# Minibinder replacements against a Chromatiaceae heme oxygenase-like protein

The target was a heme oxygenase-like protein from Chromatiaceae.

Target sequence: MQDSQDKTRPATSERLAVVLRRATAETHQAVERLPLMTRLTSPTVTRNDYLDYLHALADVYAALEDSLLDALDEEIRNDLGVRRKLPAILEDLAEQGQPHEPRSSAQPPPSGAAAALGGLYVLEGATLGGRVIAKHLRRCLGPTLGSATFLDFHGEHSSAAWKRFASILDSLPAHGRMDPAEVVSGARESFAAVHRMLEGTGARGAPDRADPDHVGPRCPGRRHLAETAPPIPEE

Starting minibinder: MERLEELRDRLTVADTVHIVWTFVQYFELDPVEEIFEAIDRDDDGSAFFDLVLRYRDSEDPELREFGREAIEYLER

Backbone model:
Amino acid sequence: MQDSQDKTRPATSERLAVVLRRATAETHQAVERLPLMTRLTSPTVTRNDYLDYLHALADVYAALEDSLLDALDEEIRNDLGVRRKLPAILEDLAEQGQPHEPRSSAQPPPSGAAAALGGLYVLEGATLGGRVIAKHLRRCLGPTLGSATFLDFHGEHSSAAWKRFASILDSLPAHGRMDPAEVVSGARESFAAVHRMLEGTGARGAPDRADPDHVGPRCPGRRHLAETAPPIPEE
Amino acid sequence: MERLEELRDRLTVADTVHIVWTFVQYFELDPVEEIFEAIDRDDDGSAFFDLVLRYRDSEDPELREFGREAIEYLER
């Protein structure tokens, strides 16, 4: 009987997504703490904070996305359900009157398909957090946010898109088609590259904070907005 | 003392984003949809926090582990 290998028990060696999360946790937290990201999730987020984020992400995706996709067979890309997201970033910027010419930084291509899969894990996993951020920005910025198609890339289909991606992610190494250690290495490399590229754009510094003359610098409905994060950065 | 009420009161958007990223790496589709429904239900994160507590107290070992991890993260 002993079906202790069901999905409710840690099989200790099965869920590649869990291994990847563990292997990238420190770099993930480092990215979350970058000023670019903390401004984006701040209760006093501004439109300029959002635009800075989009410009930085356009360069990240220009540097990474196509080289990762190109390292995978078309069949695998289709099974994963991945789509290029750089066009959405550029469309959102154009909507904001801020057209962007993305600059590819020189990033080495992935060492192979397994490393590319690890990199795509990094890019695809962000879509779920992006949906939370999109809701936050809609609340704080109102209609000036526009479409936000990159952050809310999958919309109401976010859960299904992640499940599709994660199921294929878990199955490829299990069927001997990819080395899981190379998937992990690729994820770590891609996260490190994301961190380096976003850290470099932090040179924008601390712009004037939420302008008190603008009607919605304080996000409604978050009690932390009113009491723990003063609406005006007075320094 | 009611430590959980303090955690609920200080839950941030950044915390929610972090927990969502770690959460979806563990679970099948249905729990992920329940998470987004809770996030969408209000603006202050209360429904999401209540869901995390329900998972922490769940009989499902995987949900229980996630809920405990999420609370530990908030207690950092």
């Amino acid at each position: 009987m002993q079906d202790s290998q069901d999905k409710t028990r840690p099989a200790t060696s099965e869920r590649l997504a869990v291994v990847l999360r563990r292997a990238t946790a420190e770099t993930h937290q480092a990215v979350e703490r970058l000023p670019l990201m903390t401004r984006l999730t701040s209760p006093t987020v501004t439109r300029n904070d959002y635009l800075d984020y989009l410009h930085a992400l356009a360069d990240v995706y220009a540097a990474l996305e196509d080289s990762l996709l190109d390292a995978l067979d078309e069949e695998i890309r289709n099974d994963l359900g991945v789509r290029r997201k750089l066009p959405a970033i550029l469309e959102d910027l154009a909507e904001q009157g801020q057209p962007h010419e993305p600059r590819s930084s020189a990033q080495p291509p992935p060492s192979g398909a397994a490393a590319a899969l690890g990199g795509l894990y990094v890019l695809e996993g962000a879509t779920l957090g992006g949906r939370v951020i999109a809701k936050h920005l809609r609340r704080c910025l109102g209609p000036t946010l526009g479409s936000a198609t990159f952050l809310d890339f999958h919309g109401e289909h976010s859960s299904a898109a992640w499940k599709r991606f994660a199921s294929i992610l878990d199955s490829l190494p299990a069927h001997g088609r990819m080395d899981p250690a190379e998937v992990v290495s690729g994820a770590r490399e891609s996260f490190a590259a994301v961190h380096r590229m976003l850290e470099g754009t932090g040179a924008r510094g601390a712009p004037d904070r939420a302008d008190p003359d603008h009607v919605g610098p304080r996000c409604p409905g978050r009690r932390h907005l009113a009491e723990t994060a003063p609406p005006i950065p007075e320094e | 003392m009611e430590r959980l009420e303090e955690l609920r009161d200080r839950l941030t958007v950044a915390d929610t984003v972090h927990i969502v990223w770690t959460f979806v790496q563990y679970f099948e589709l249905d729990p992920v949809e329940e998470i987004f429904e809770a996030i969408d239900r209000d603006d202050d994160g209360s429904a999401f926090f209540d869901l995390v507590l329900r998972y922490r107290d769940s009989e499902d070992p995987e949900l229980r582990e996630f809920g405990r991890e999420a609370i530990e993260y908030l207690e950092r």

All structures and binding outcomes here are computational predictions, untested by experiment.

## D9E and I39F

Together, D9E and I39F were predicted to impair binding. In binder helix 1, D9 had formed a salt bridge with target R223, whereas the longer glutamate found no stable partner. In helix 3, F39 kept isoleucine's contact with target V132 and also reached K135. Either the lost charge pair or the added bulk could have been responsible. The starting design remained the current lead.

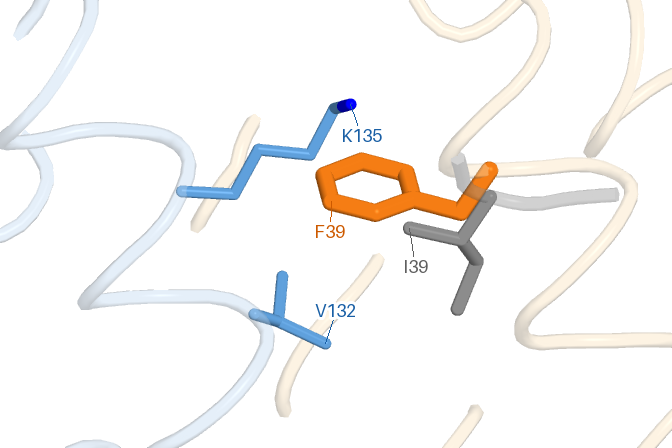
I39F beside target V132 and K135, with the old side chain gray, the new one orange and target residues blue. Each close-up shows one of several predicted models, with close polar atoms joined by dashes; the description keeps to bonds found in a majority of the models.

## L11G and L29M

The L11G/L29M mutant was predicted to diminish binding and was dropped. Flexible glycine at loop position 11 gave up a backbone hydrogen bond to target R222. In helix 3, L29 had rested against target S159 and K163, but methionine retained only K163. Binder D42 also lost its backbone hydrogen bond to target K135, suggesting a loosening at several points.

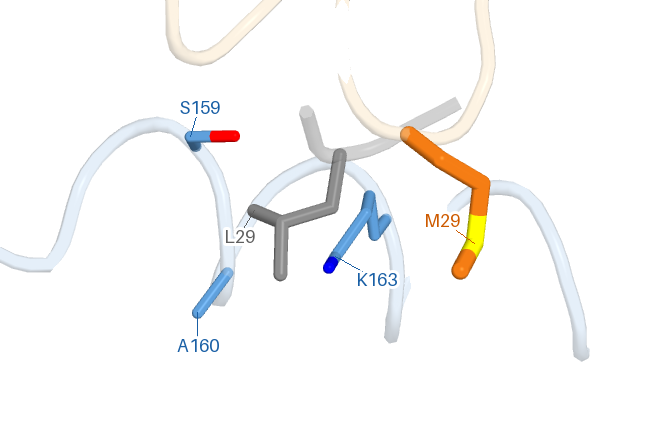
L29M with target S159, A160 and K163.

## T22Q, Y26Q, D43T and D44Y

Combining T22Q, Y26Q, D43T and D44Y was predicted to impair binding. Both helix 2 glutamines still touched target R21, but removing the Y26 ring cost its contact with V18 and its hydrogen bond to R21. In the loop, T43 exchanged a salt bridge with target K135 for a backbone hydrogen bond to R139, while Y44 only grazed the target. The binder moved, and its E69 separated from target R21. These losses plausibly added up, and the current lead stood.

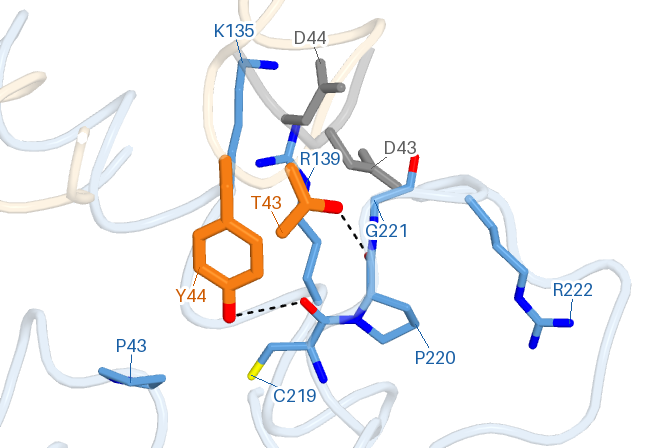
D43T and D44Y near target K135, R139 and C219 through R222.

## F27I, E28R, F36Y and D42F

Predicted binding was essentially unchanged by F27I, E28R, F36Y and D42F, so none was kept. In the loops, I27 and R28 had no lasting partners, although E28 had paired with target R15 and K163, and F42 lost the backbone hydrogen bond to K135. In helix 3, Y36 hydrogen-bonded to the target L128 backbone and touched S158. The binder settled differently, bringing its W21 and Q25 against target L128, which may have offset the losses.

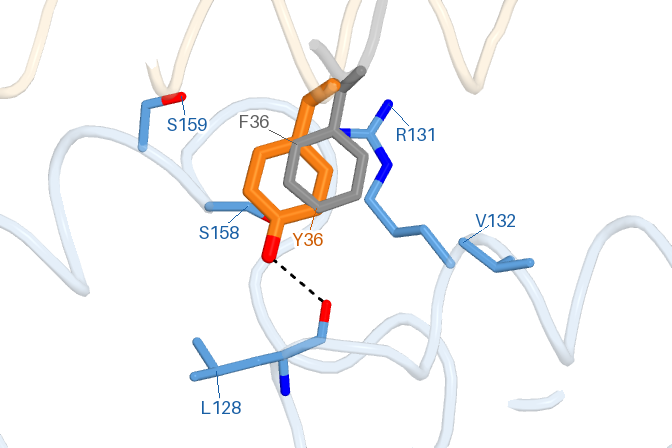
F36Y among target L128, R131, V132, S158 and S159.

## T22Y and E62Y

T22Y with E62Y made little difference to predicted binding. Tyrosine at position 22 in helix 2 leaned on target R21, as threonine had, and Y62 in helix 5 merely brushed target R9 and R15. Binder R8 gained a backbone hydrogen bond to target R222, but neither ring found a substantial new partner. The current lead was retained.

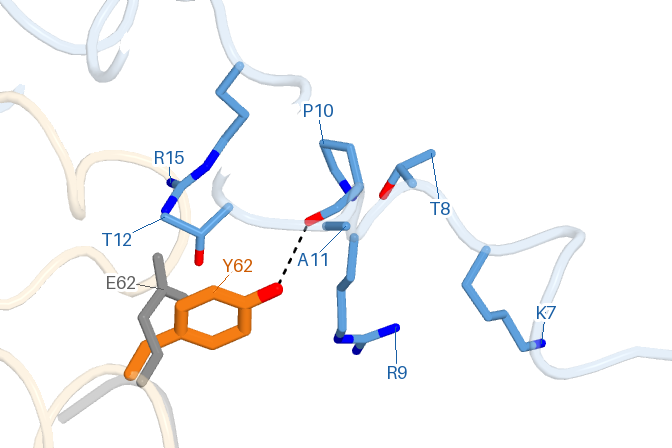
E62Y near target K7 through T12 and R15.

## R10E, H18Y, D43K and Y73F

The mutant carrying R10E, H18Y, D43K and Y73F was predicted to diminish binding. Binder positions 10 and 73 stayed clear of the target. In helix 2, Y18 touched target H28 and Q29 but lacked histidine's hydrogen bond to E32. The loop replacement D43K ended contacts with target K135 and R139, as might be expected from positive charges meeting. New salt bridges from binder D30 and D40 apparently did not compensate, and the mutant was set aside.

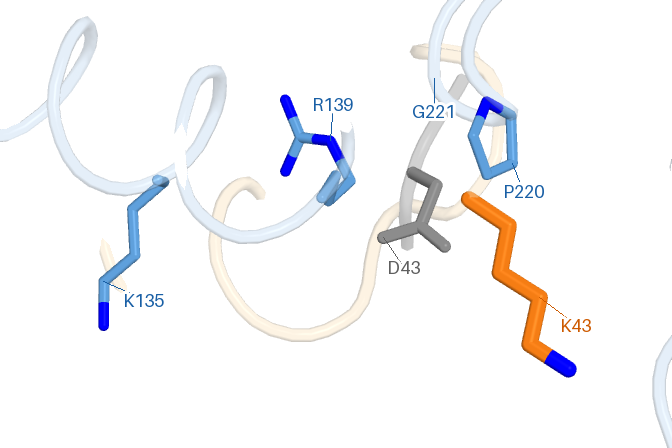
D43K with target K135, R139, P220 and G221.

## Q25L and P61E

With Q25L and P61E, predicted binding stayed about level. In helix 2, leucine traded glutamine's hydrogen bond to target Y121 for nonpolar contact with G125, L128 and W162, perhaps an even exchange. Position 61 in helix 5 lay away from the target with either residue. Neither replacement was carried forward.

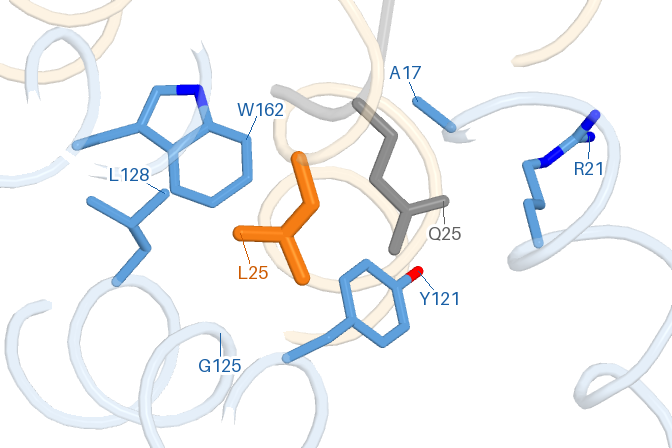
Q25L among target A17, R21, Y121, G125, L128 and W162.

## A14R, F36I, D60R and Y73N

A14R, F36I, D60R and Y73N were jointly predicted to impair binding, leaving the current lead in place. R14 in helix 2 reached target E32, and I36 in helix 3 kept phenylalanine's partners, target L128 and R131. Binder positions 60 and 73 remained outside the interface. The contacts did not explain the decline, although isoleucine offers less surface than phenylalanine.

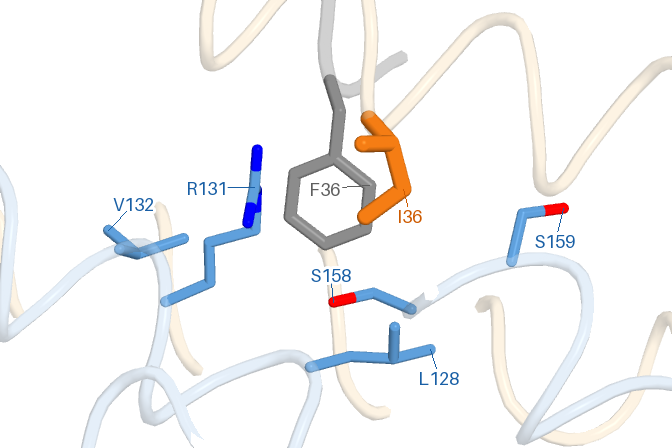
F36I beside target L128, R131, V132, S158 and S159.

## W21Q, T22S, Q25E and F27L

The combination of W21Q, T22S, Q25E and F27L was predicted to improve binding and became the current lead. In helix 2, bulky W21 had lain against target H28 and A126; glutamine instead hydrogen-bonded to H28 and sat against G129. E25 preserved the hydrogen bond to target Y121, formed a salt bridge with R21 and touched A17 and W162. S22 and the loop residue L27 made backbone hydrogen bonds to target R21 and K163, respectively. Smaller side chains may have allowed a closer polar fit, but no replacement could be credited alone.

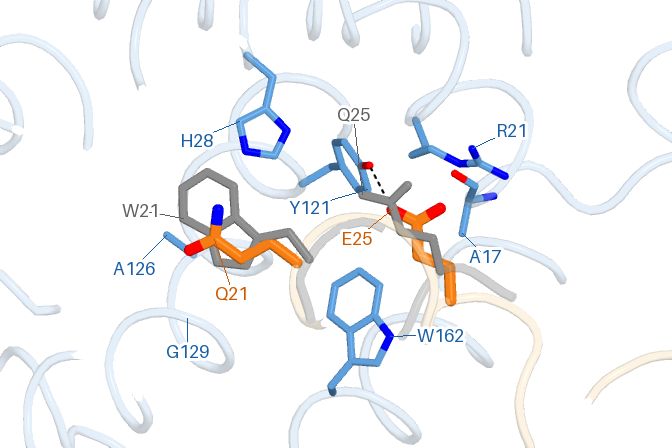
Q25E and W21Q with target A17, R21, H28, Y121, A126, G129 and W162.

## Y26L and V32I

Adding Y26L and V32I was predicted to boost binding, and this mutant took over as the current lead. At the end of helix 2, L26 kept the backbone hydrogen bond to target R15 and spread its contact from V18 to A17 and R21. In helix 3, the extra carbon of I32 extended its reach from target S159 to K163. Binder E25 left target R21, gaining contact with L128 and a backbone hydrogen bond to W162. A snugger nonpolar fit was a plausible reason for the gain.

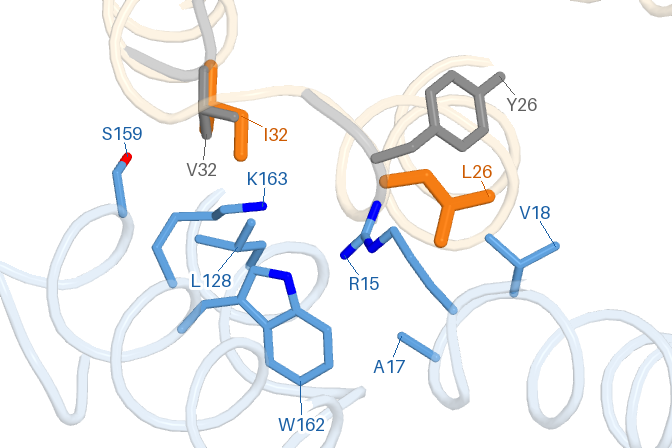
Y26L and V32I with target R15, A17, V18, L128, S159, W162 and K163.

## E25A and D40L

E25A and D40L left predicted binding much as it was and were not adopted. Alanine in helix 2 lost target G125 and L128 but still touched W162 and kept the backbone hydrogen bond to it. In helix 3, L40 gave up the salt bridge with target R131 and leaned on K135, while binder I39 gained contact with target V132. Neither acidic side chain appeared essential.

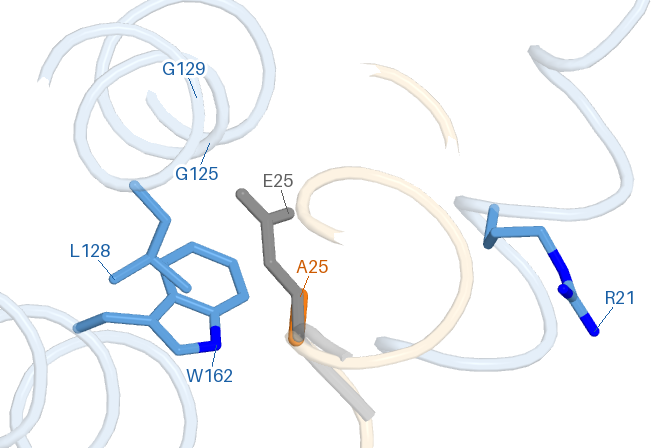
E25A near target R21, G125, L128, G129 and W162.

## E25T and F36M

No clear change in predicted binding followed E25T and F36M. T25 left the patch around target W162 for A17 and V18, with a backbone hydrogen bond to R15. M36 held target L128 and R131 but not V132, which binder I39 now touched. Methionine's flexible, nonpolar chain seemed a workable stand-in for the ring. The current lead stayed.

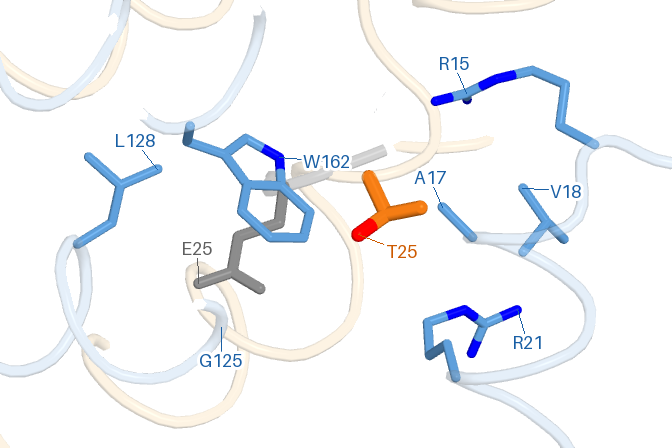
E25T among target R15, A17, V18, R21, G125, L128 and W162.

## Q21Y, L26Q, I39D and D43S

This mutant, with Q21Y, L26Q, I39D and D43S, was predicted to diminish binding and was rejected. Y21 touched target H28 and G125 without glutamine's hydrogen bond to H28. Polar Q26 retained only target V18, losing A17, R21 and the backbone bond to R15. The salt bridge to target K135 passed from binder position 43 to D39, and S43 gained a backbone hydrogen bond to target R222. Because that charge pairing survived, the losses along helix 2 seemed the likelier cause.

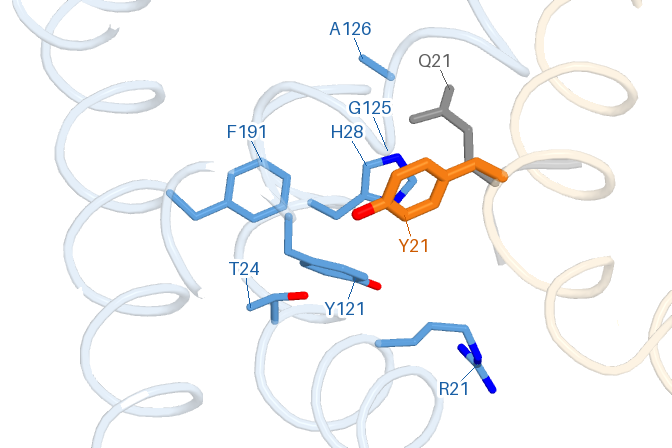
Q21Y with target R21, T24, H28, Y121, G125, A126 and F191.

## L26Y and I39Y

Pairing L26Y with I39Y was predicted to impair binding, so the current lead was kept. The restored Y26 touched target T12 and V18 and hydrogen-bonded to R21, but lost A17 and the backbone bond to R15. Y39 engaged target V132 and K135 through both packing and hydrogen bonds, where isoleucine had only skimmed them. Binder Q21, E25 and F36 each lost some contact, suggesting that one or both rings disturbed the wider fit.

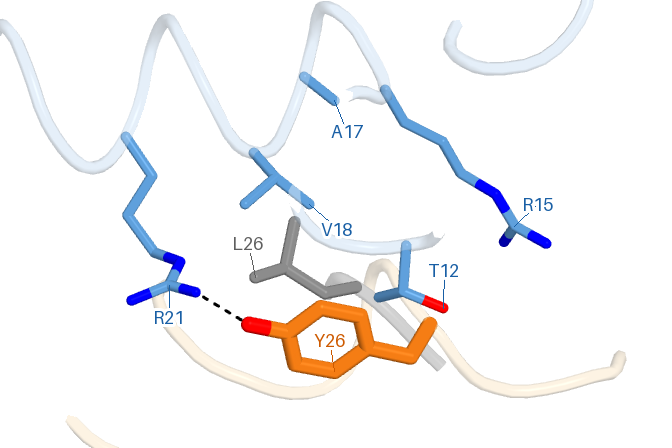
L26Y beside target T12, R15, A17, V18 and R21.

## A14Y and E25R

A14Y and E25R, both in helix 2, had no appreciable effect on predicted binding. Y14 reached target E32 and T38. R25 kept glutamate's contacts with target G125, L128 and W162 and added hydrogen bonds to Y121 and the G125 backbone. The tolerated reversal suggested that charge mattered little at this position. The extra contacts brought no evident benefit, and the mutant was not kept.

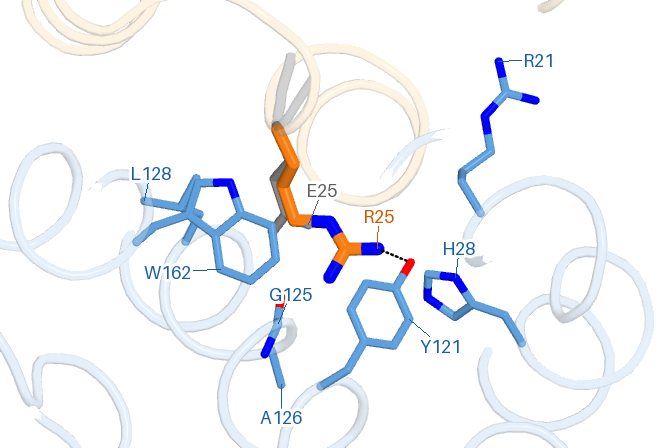
E25R with target R21, H28, Y121, G125, A126, L128 and W162.

## Q21E and E25S

Predicted binding held roughly steady with Q21E and E25S, and the current lead was unchanged. E21 preserved the hydrogen bond to target H28 and the contact with G129, despite lying close to the like-charged target E32. Small S25 moved from the W162 patch to target A17 and V18. Binder V24 gained target L128 and binder E62 paired with target R15, possibly balancing the losses.

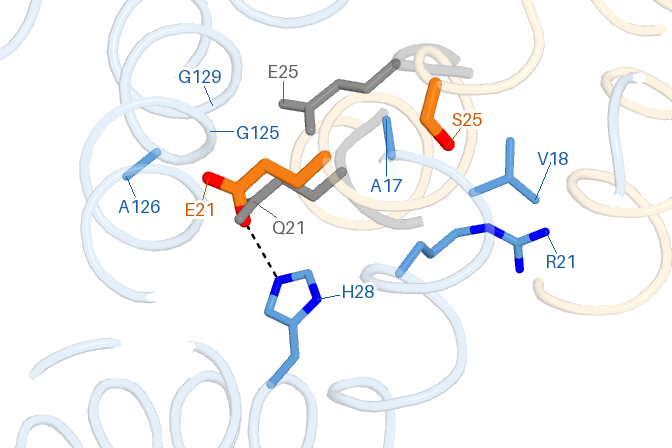
Q21E and E25S near target A17, V18, R21, H28, G125, A126 and G129.

## E25K and D42E

The replacements E25K and D42E were predicted neither to improve nor to impair binding, and were left out. K25 lay against target Y121 and W162, retaining the backbone hydrogen bond to W162. In the loop, E42 formed a salt bridge with target K135 as binder D43 lost both K135 and R139. One acidic residue appeared able to cover for its neighbor.

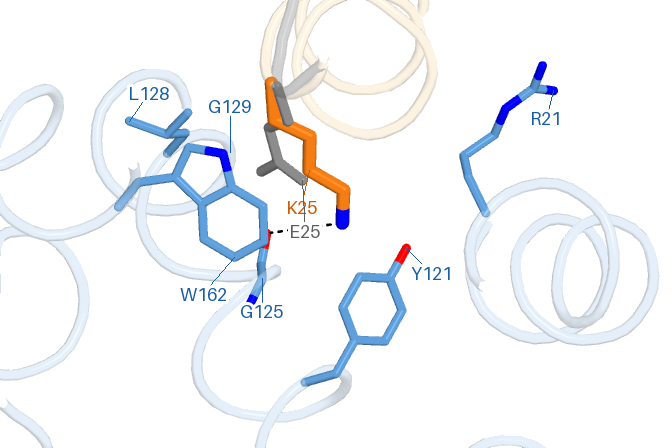
E25K with target R21, Y121, G125, L128, G129 and W162.

## V17Y, E25F, L26I and F36W

Introducing V17Y, E25F, L26I and F36W was predicted to diminish binding, and the current lead stood. In helix 2, Y17 left target V132 while reaching E32, M37 and G129, and F25 touched target R21, Y121, L128 and W162 without the backbone bond to W162. W36 kept its partners and added a hydrogen bond to target S159. The beta-branched I26, however, lost nearly all of leucine's contacts. That loss, or crowding by the larger rings, may have outweighed the gains.

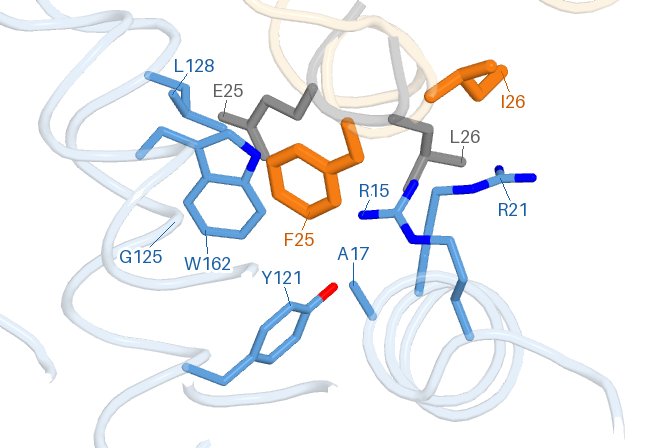
E25F and L26I among target R15, A17, R21, Y121, G125, L128 and W162.

## The final design

The best design overall carried W21Q, T22S, Q25E, Y26L, F27L and V32I. It was predicted to improve binding greatly over the starting design, with a confidently modelled interface.

Final sequence: MERLEELRDRLTVADTVHIVQSFVELLELDPIEEIFEAIDRDDDGSAFFDLVLRYRDSEDPELREFGREAIEYLER

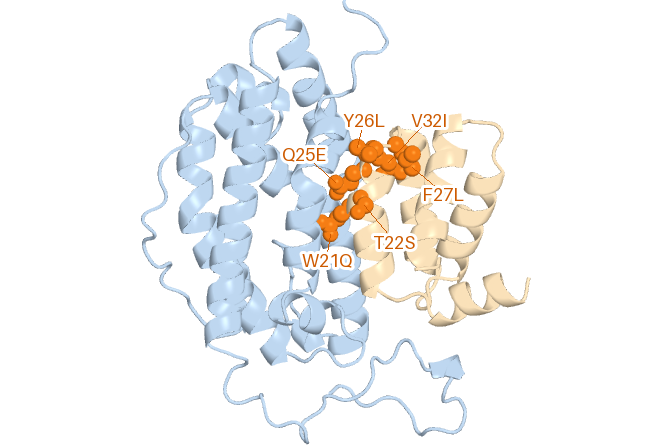
The final complex, with the target pale blue, the binder pale orange and side chains that differ from the start shown as orange spheres.

## What the predictions favor

The predictions favored an interface carried by binder helices 2 and 3 and their adjoining loops. Binder V13, T16, V17, V20 and F36 supplied largely nonpolar contact across target T41, L128, R131, V132, I133 and H136, while L29 and I32 covered target S159 and K163. Leucine was preferred at binder position 26, against target A17, V18 and R21; every mutant that introduced glutamine, isoleucine or tyrosine there fared worse.

Polar partners suited the rest: H18 for target E32, glutamine or glutamate at position 21 for target H28, and an acid at 42 or 43 for target K135. Position 25 accepted small, acidic and basic residues, and the salt bridge from D40 to target R131 appeared dispensable.

The predictions argued against a positive charge at binder position 43 and against aromatic rings at 17, 21, 26 or 39, even where they added contacts. Every mutant combined replacements, so these preferences were inferred from patterns and never isolated at a single position.